The surface this binder covers on Stellate protein CG33237 from Drosophila melanogaster is mostly helical, with exposed hydrophobic side chains set among charged and polar ones. The binder is a 68-residue minibinder that lays two helices against it.

Target sequence: MSSSQNNNSSWIDWFLGIKGNQFLCRVPTDYVQDTFNQMGLEYFSEILDVILKPVIDSSSGLLYGDEKKWYGMIHARYIRSERGLIAMHRKYMRGDFGSCPNISCDRQNTLPVGLSAVWGKSTVKIHCPRCKSNFHPKSDTQLDGAMFGPSFPDIFFSLLPNLTSPLDDPRT

Starting binder: MTKEEIVKRFEKRLRGMAKELLKRLSDLDKKEAKRIAKKVIKLNLETYLPFIKDDDEKDKLAEKIVSN

Predicted starting complex, target first:
Amino acid sequence: MSSSQNNNSSWIDWFLGIKGNQFLCRVPTDYVQDTFNQMGLEYFSEILDVILKPVIDSSSGLLYGDEKKWYGMIHARYIRSERGLIAMHRKYMRGDFGSCPNISCDRQNTLPVGLSAVWGKSTVKIHCPRCKSNFHPKSDTQLDGAMFGPSFPDIFFSLLPNLTSPLDDPRT
Amino acid sequence: MTKEEIVKRFEKRLRGMAKELLKRLSDLDKKEAKRIAKKVIKLNLETYLPFIKDDDEKDKLAEKIVSN
């Protein structure tokens, strides 16, 4: 093919490929591009263009915090949507976020939580639905807690029985 | 765009979300389903409309959105 290049390395692809970022789900390009999903966020149109376009070597000052913060804010919004809840449910059922370190919780799968919705206040924690406690993740993740926010586990576990429950499947 | 216009556009979109939530919660008692849907919508207001800081205003808007 004469003109095609392998350009599957958008900023989002690159960011999600960083070791330690496995708690994040991929926010779909169409979700990011939908102006409804952008409304009320503080951002510049240049930041949006960078996030959606192929990664180019050498970064400007905008690449250090603005893109990460903007992606984090849209990610927090996305995981609260129906599509994002389903995506996070799949990751949760696989155990992608680790398990509760309290031995009495019998390796209960955990969910990421931020202690604050404010960027820069704390790193992501894991929330155990059994003991209702938050713990430091076992992995050395450095994700900002605002990427998930404090309300995410409450939303997720309030809806969990109705997202995809195998419990009442007569064949299982 | 004014804050009022932003709220009206989000309200319309969030009303659609509320209807889908109530369908997914149809196995629950109606009062409990509405309670959960209102909670989820109110938490989404904090994410989508962060400039609305007053909790009573958010609560009333979430109730309006969930009510038919």
């Amino acid at each position: 093919m004469s003109s095609s290049q392998n350009n599957n390395s958008s900023w989002i692809d690159w960011f999600l490929g960083i070791k330690g970022n496995q708690f994040l789900c991929r926010v779909p390009t169409d979700y990011v591009q939908d102006t409804f999903n952008q409304m009320g966020l503080e951002y510049f149109s240049e930041i949006l263009d960078v996030i959606l376009k192929p990664v180019i070597d050498s970064s400007s000052g905008l690449l250090y915090g603005d893109e990460k913060k903007w992606y984090g804010m849209i990610h927090a919004r996305y995981i609260r949507s129906e599509r994002g809840l389903i995506a996070m449910h799949r990751k949760y059922m696989r155990g992608d976020f680790g398990s509760c370190p309290n031995i009495s919780c019998d390796r209960q799968n955990t969910l990421p939580v931020g202690l604050s919705a404010v960027w820069g206040k704390s790193t992501v924690k894991i929330h155990c639905p059994r003991c209702k406690s938050n713990f430091h993740p076992k992995s050395d993740t450095q994700l900002d807690g605002a990427m998930f926010g404090p309300s995410f586990p409450d939303i997720f576990f309030s809806l969990l029985p109705n997202l995809t429950s195998p419990l009442d499947d007569p064949r299982t | 765009m004014t804050k009022e216009e932003i709220v009206k556009r989000f309200e319309k979109r969030l009303r659609g979300m509320a209807k889908e939530l109530l369908k997914r919660l149809s196995d629950l008692d109606k009062k409990e389903a509405k309670r959960i849907a209102k909670k989820v919508i109110k938490l989404n207001l904090e994410t989508y409309l962060p400039f609305i800081k007053d909790d009573d205003e958010k609560d009333k808007l979430a109730e309006k959105i969930v009510s038919n």

All structures and outcomes here are computed, and none is confirmed by experiment. Each trial makes one mutation in the working design, meaning the best variant so far, and is compared with it.

With L43S, predicted binding comes out far stronger than for the starting design. Leu43, on binder helix 2, rests against target Ser151 and Ile155. Serine keeps the Ile155 contact and hydrogen bonds to target Arg80 and Ser151, so a small polar residue appears to suit this spot. Elsewhere, a close approach between binder Glu20 and target Glu82, both negative, disappears, so the gain may not be purely local. L43S is carried forward.

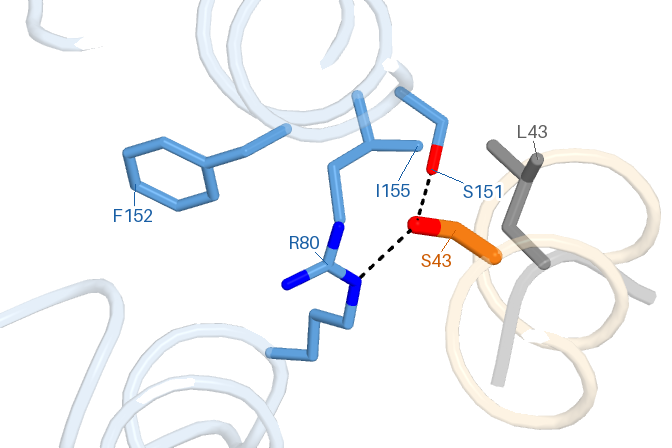
L43S beside target Arg80, Ser151, Phe152 and Ile155, with the old side chain gray, the new one orange and target residues blue. Throughout, dashed lines are the polar contacts of just the one model drawn; the text goes by what most predictions agree on, which may be fewer bonds.

The predicted effect of L25T on binding is negligible. Leu25, on binder helix 1, lies against target Asn162, whereas the shorter threonine only grazes Asn162 and Leu159. Neighboring binder Arg24 picks up contacts with Asn162, which may compensate. Leu25 stays.

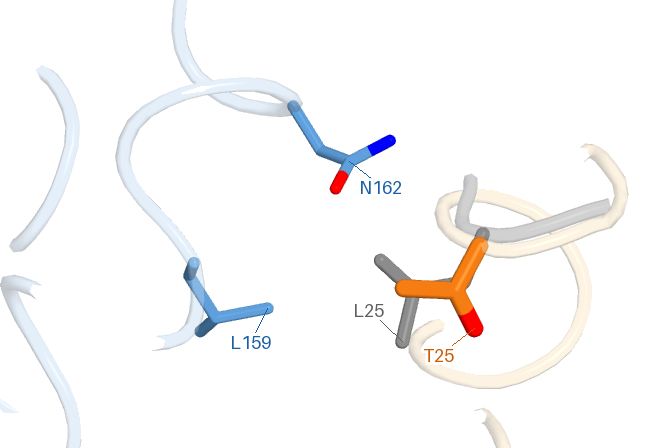
L25T with target Leu159 and Asn162.

After T47G, modelled affinity holds. Thr47, on binder helix 2, touches target Ala76, Arg77 and Arg80. Glycine gives up that packing but keeps the backbone hydrogen bond to Arg77, which suggests the side chain contributes little. The working design keeps Thr47.

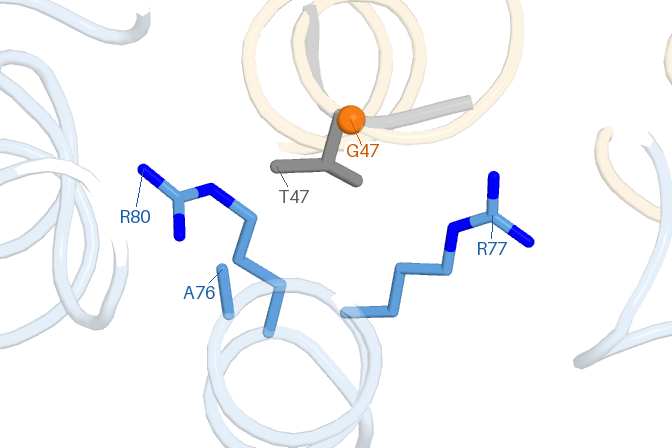
T47G with target Ala76, Arg77 and Arg80.

V40S probably weakens the predicted complex. Val40, on binder helix 2, sits against target Ile155 and Leu159, and serine reaches only Leu159. Any cost plausibly comes from putting a smaller, polar group against two hydrophobic side chains. Val40 stays.

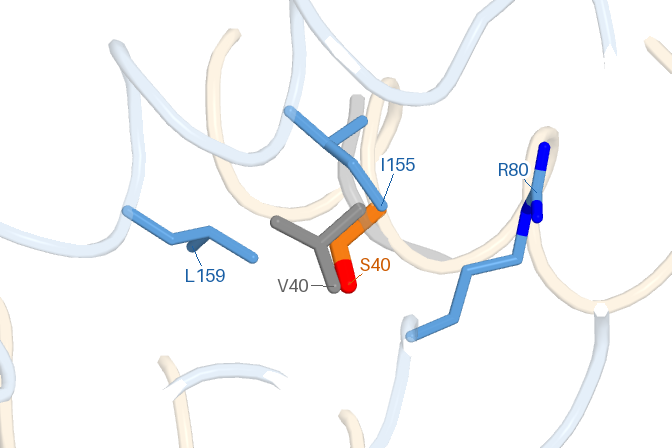
V40S with target Arg80, Ile155 and Leu159.

As far as predicted binding goes, E20R is beneficial. Glu20, on binder helix 1, has no stable partner in the working design, while arginine lies along target Glu82 and forms a salt bridge with it. Replacing a like charge with a complementary one is the likely explanation. E20R joins L43S in the working design.

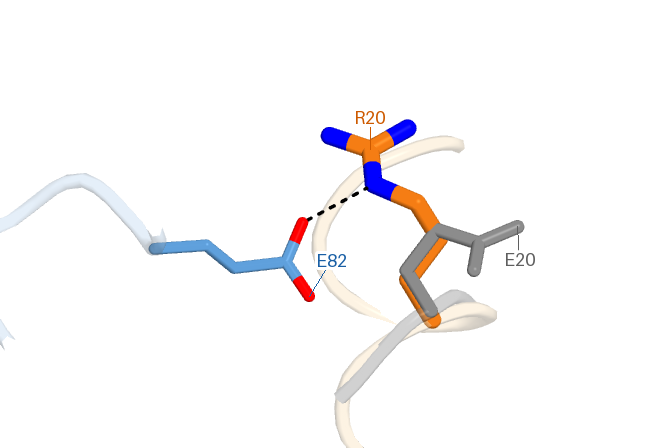
E20R with target Glu82.

With Y48H, computed binding comes out about equal to that of the working design. Tyr48, on binder helix 2, hydrogen bonds to target Tyr31 and Asn37 and leans on Phe36 and Arg77. Histidine retains only the Arg77 contact. The contacts do not explain why losing so much costs so little. Tyr48 is retained.

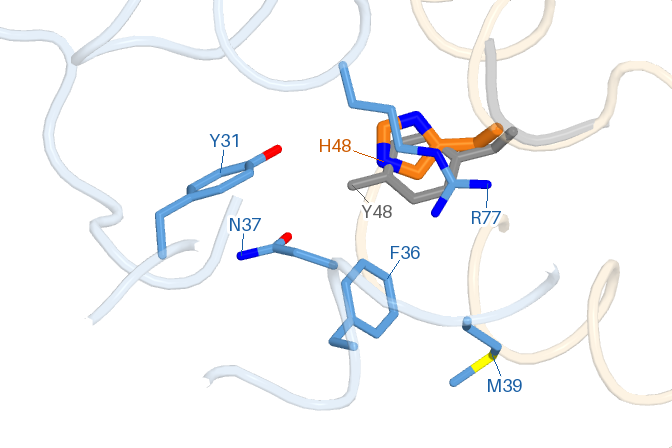
Y48H with target Tyr31, Phe36, Asn37, Met39 and Arg77.

For F10A, the computed effect on binding is essentially nil. Phe10, on binder helix 1, spans target Phe36 and Met39, and alanine touches just Phe36. Binder Arg9 meanwhile gains contacts with target Thr35 and Phe36, perhaps making up for the missing ring. The mutation is not kept.

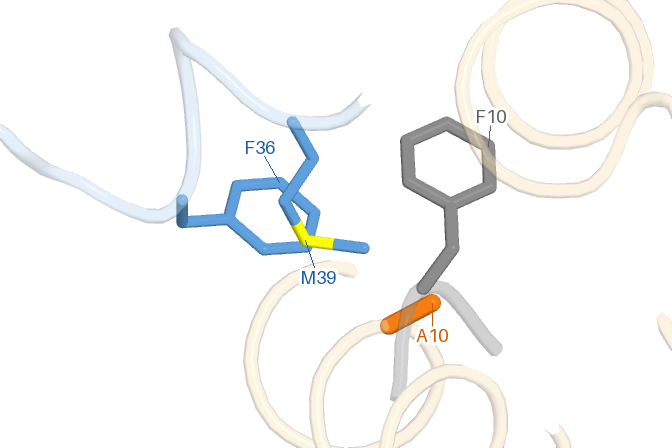
F10A with target Phe36 and Met39.

As a result of I36M, predicted affinity decreases slightly. Ile36, on binder helix 2, contacts target Ser158 and Leu159, but methionine meets only Leu159. The compact, branched isoleucine may fit here better than a long, flexible chain, and it stays.

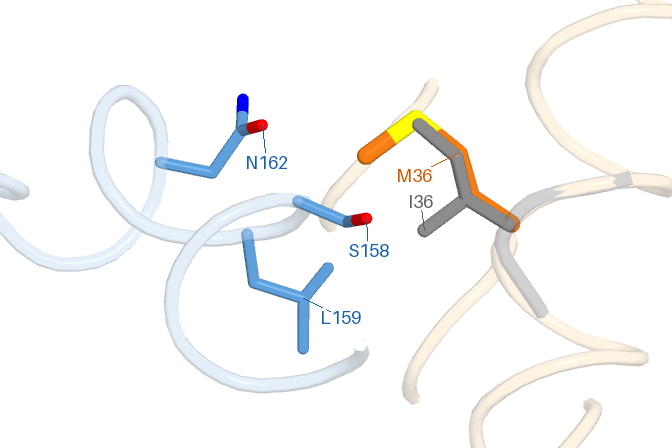
I36M with target Ser158, Leu159 and Asn162.

S43L, which restores the starting residue, is expected to leave the complex about as strong as it is. Leucine trades serine's hydrogen bonds for packing against target Arg80, Ser151 and Ile155. Given the large effect of L43S earlier, those hydrogen bonds cannot be the whole story. One possibility is that L43S helped partly by easing the repulsion between binder Glu20 and target Glu82, which E20R has since removed. Either way, a mutation's value can depend on its background. Ser43 remains in the working design.

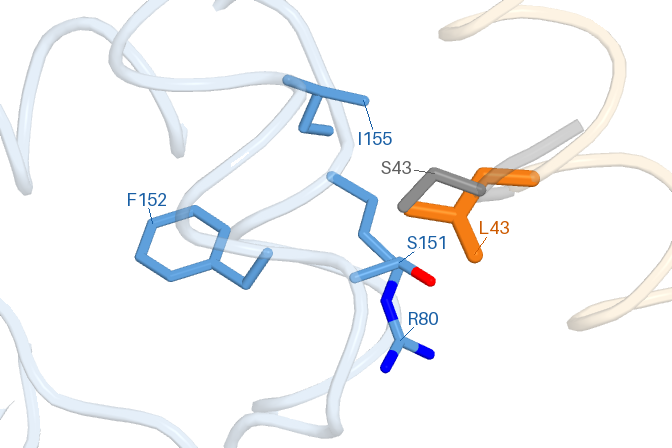
S43L with target Arg80, Ser151, Phe152 and Ile155.

For binding to the target, R20K is predicted to be detrimental. Lysine preserves the salt bridge to target Glu82 and adds contacts with target Leu167 and Asp169, but loses arginine's packing against Glu82. Positive charge alone seems insufficient, and arginine's broad, flat guanidinium group may engage that glutamate better. Arg20 stays.

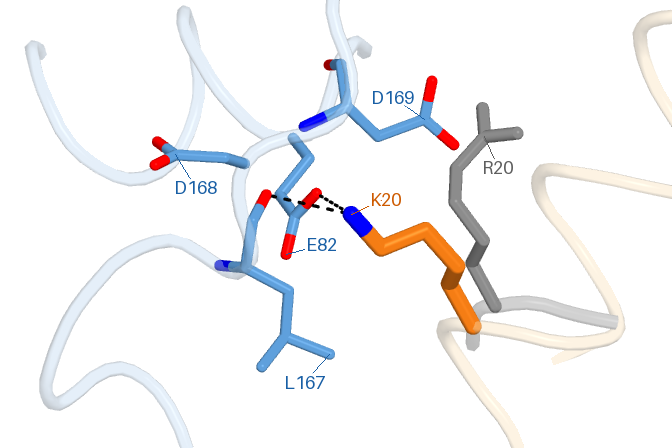
R20K with target Glu82, Leu167, Asp168 and Asp169.

With G16E, modelled binding comes out roughly level with the working design. Neither glycine nor glutamate makes a lasting target contact from this position on binder helix 1, which fits the lack of effect. Gly16 is left in place.

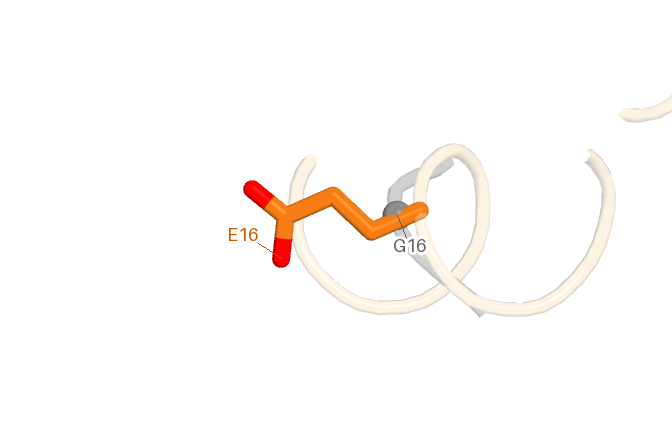
G16E, with no target residue near enough to be drawn.

The predicted effect of R20H on binding is slightly unfavorable. Histidine still rests against target Glu82, but offers a hydrogen bond in place of the salt bridge, as expected for a shorter, mostly uncharged side chain. Of the residues tried here, only arginine shows both packing and charge pairing with Glu82, which may be its advantage. Arg20 again stays.

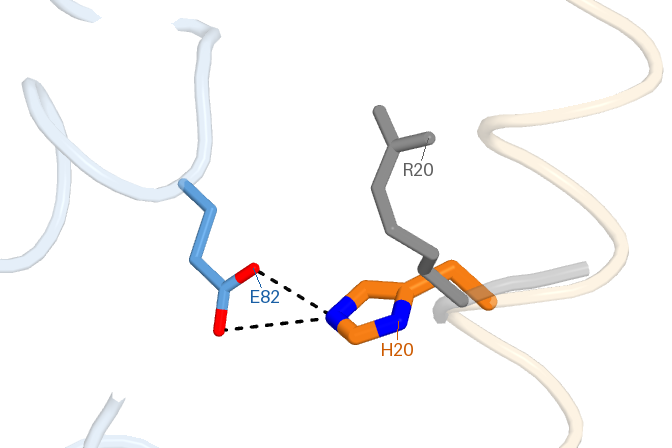
R20H with target Glu82.

As a result of I6M, computed affinity increases. Ile6, early in binder helix 1, hardly reaches target Met39, while the longer methionine settles against it. Binder Met1 and Arg9 also gain contact with Met39, and binder Leu14 with target Phe36, as binder Phe10 lets go of both. The benefit may therefore come from repacking across this hydrophobic patch. I6M is carried forward.

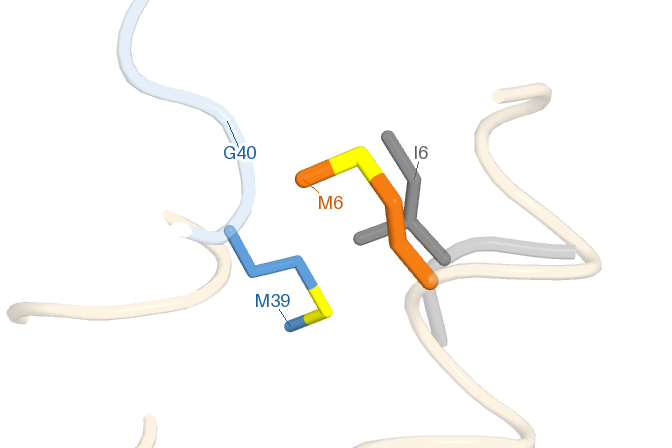
I6M with target Met39 and Gly40.

R9E is expected to weaken the complex greatly. Arg9, on binder helix 1, hydrogen bonds to target Thr35 and lies against Met39. Glutamate does neither and only brushes target Phe36, and the contacts just gained by binder Met1 and Leu14 vanish too. A negative charge may also be unwelcome near target Asp34, though that is an inference. Arg9 stays.

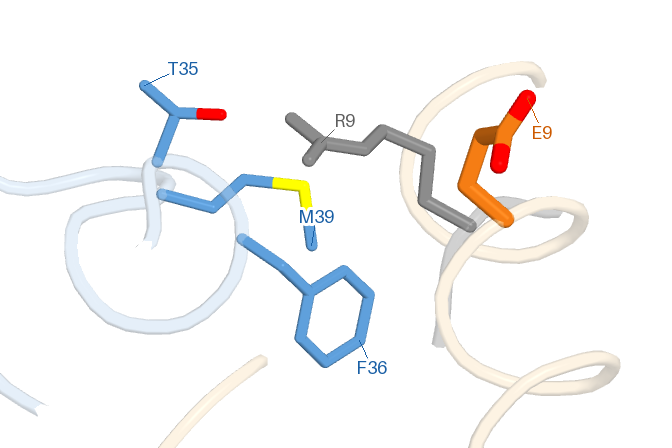
R9E with target Thr35, Phe36 and Met39.

The best design of the series is I6M+E20R+L43S. It is predicted to bind far better than the start, and its interface is modelled with confidence.

Final sequence: MTKEEMVKRFEKRLRGMAKRLLKRLSDLDKKEAKRIAKKVIKSNLETYLPFIKDDDEKDKLAEKIVSN

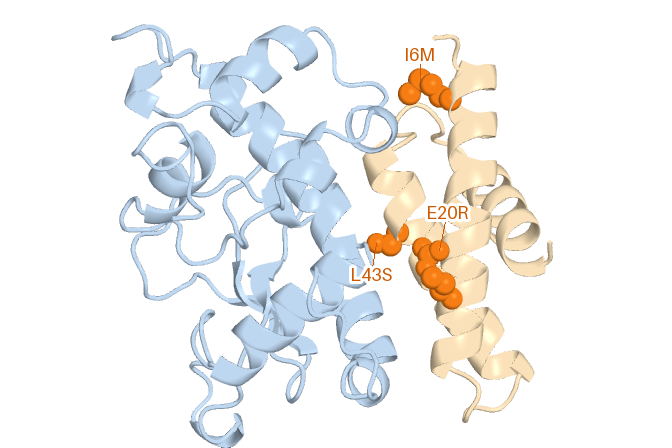
The whole final complex, with the target pale blue, the binder pale orange and the side chains of I6M+E20R+L43S as orange spheres.

On binder helix 1, the predictions favor long side chains directed at two parts of the target. At the patch formed by target Thr35, Phe36 and Met39, they favor methionine at binder position 6 and arginine at 9. Opposite target Glu82, they favor arginine at 20 over histidine, lysine or glutamate. Binder Arg13 and Arg24 add salt bridges to target Asp34 and Glu82 respectively, though no trial tests them.

On binder helix 2, the predictions lean toward branched hydrophobic residues, Ile36 and Val40, against the stretch from target Ile155 to Leu159. Serine is a sound choice at binder position 43, facing target Arg80 and Ser151, although leucine does about as well once Arg20 is present. Binder positions 10, 16, 25, 47 and 48 each tolerate the one substitution tried. The main thing to avoid is glutamate at binder position 9 or 20, and probably also a small polar residue at 40, where the target presents a hydrophobic surface.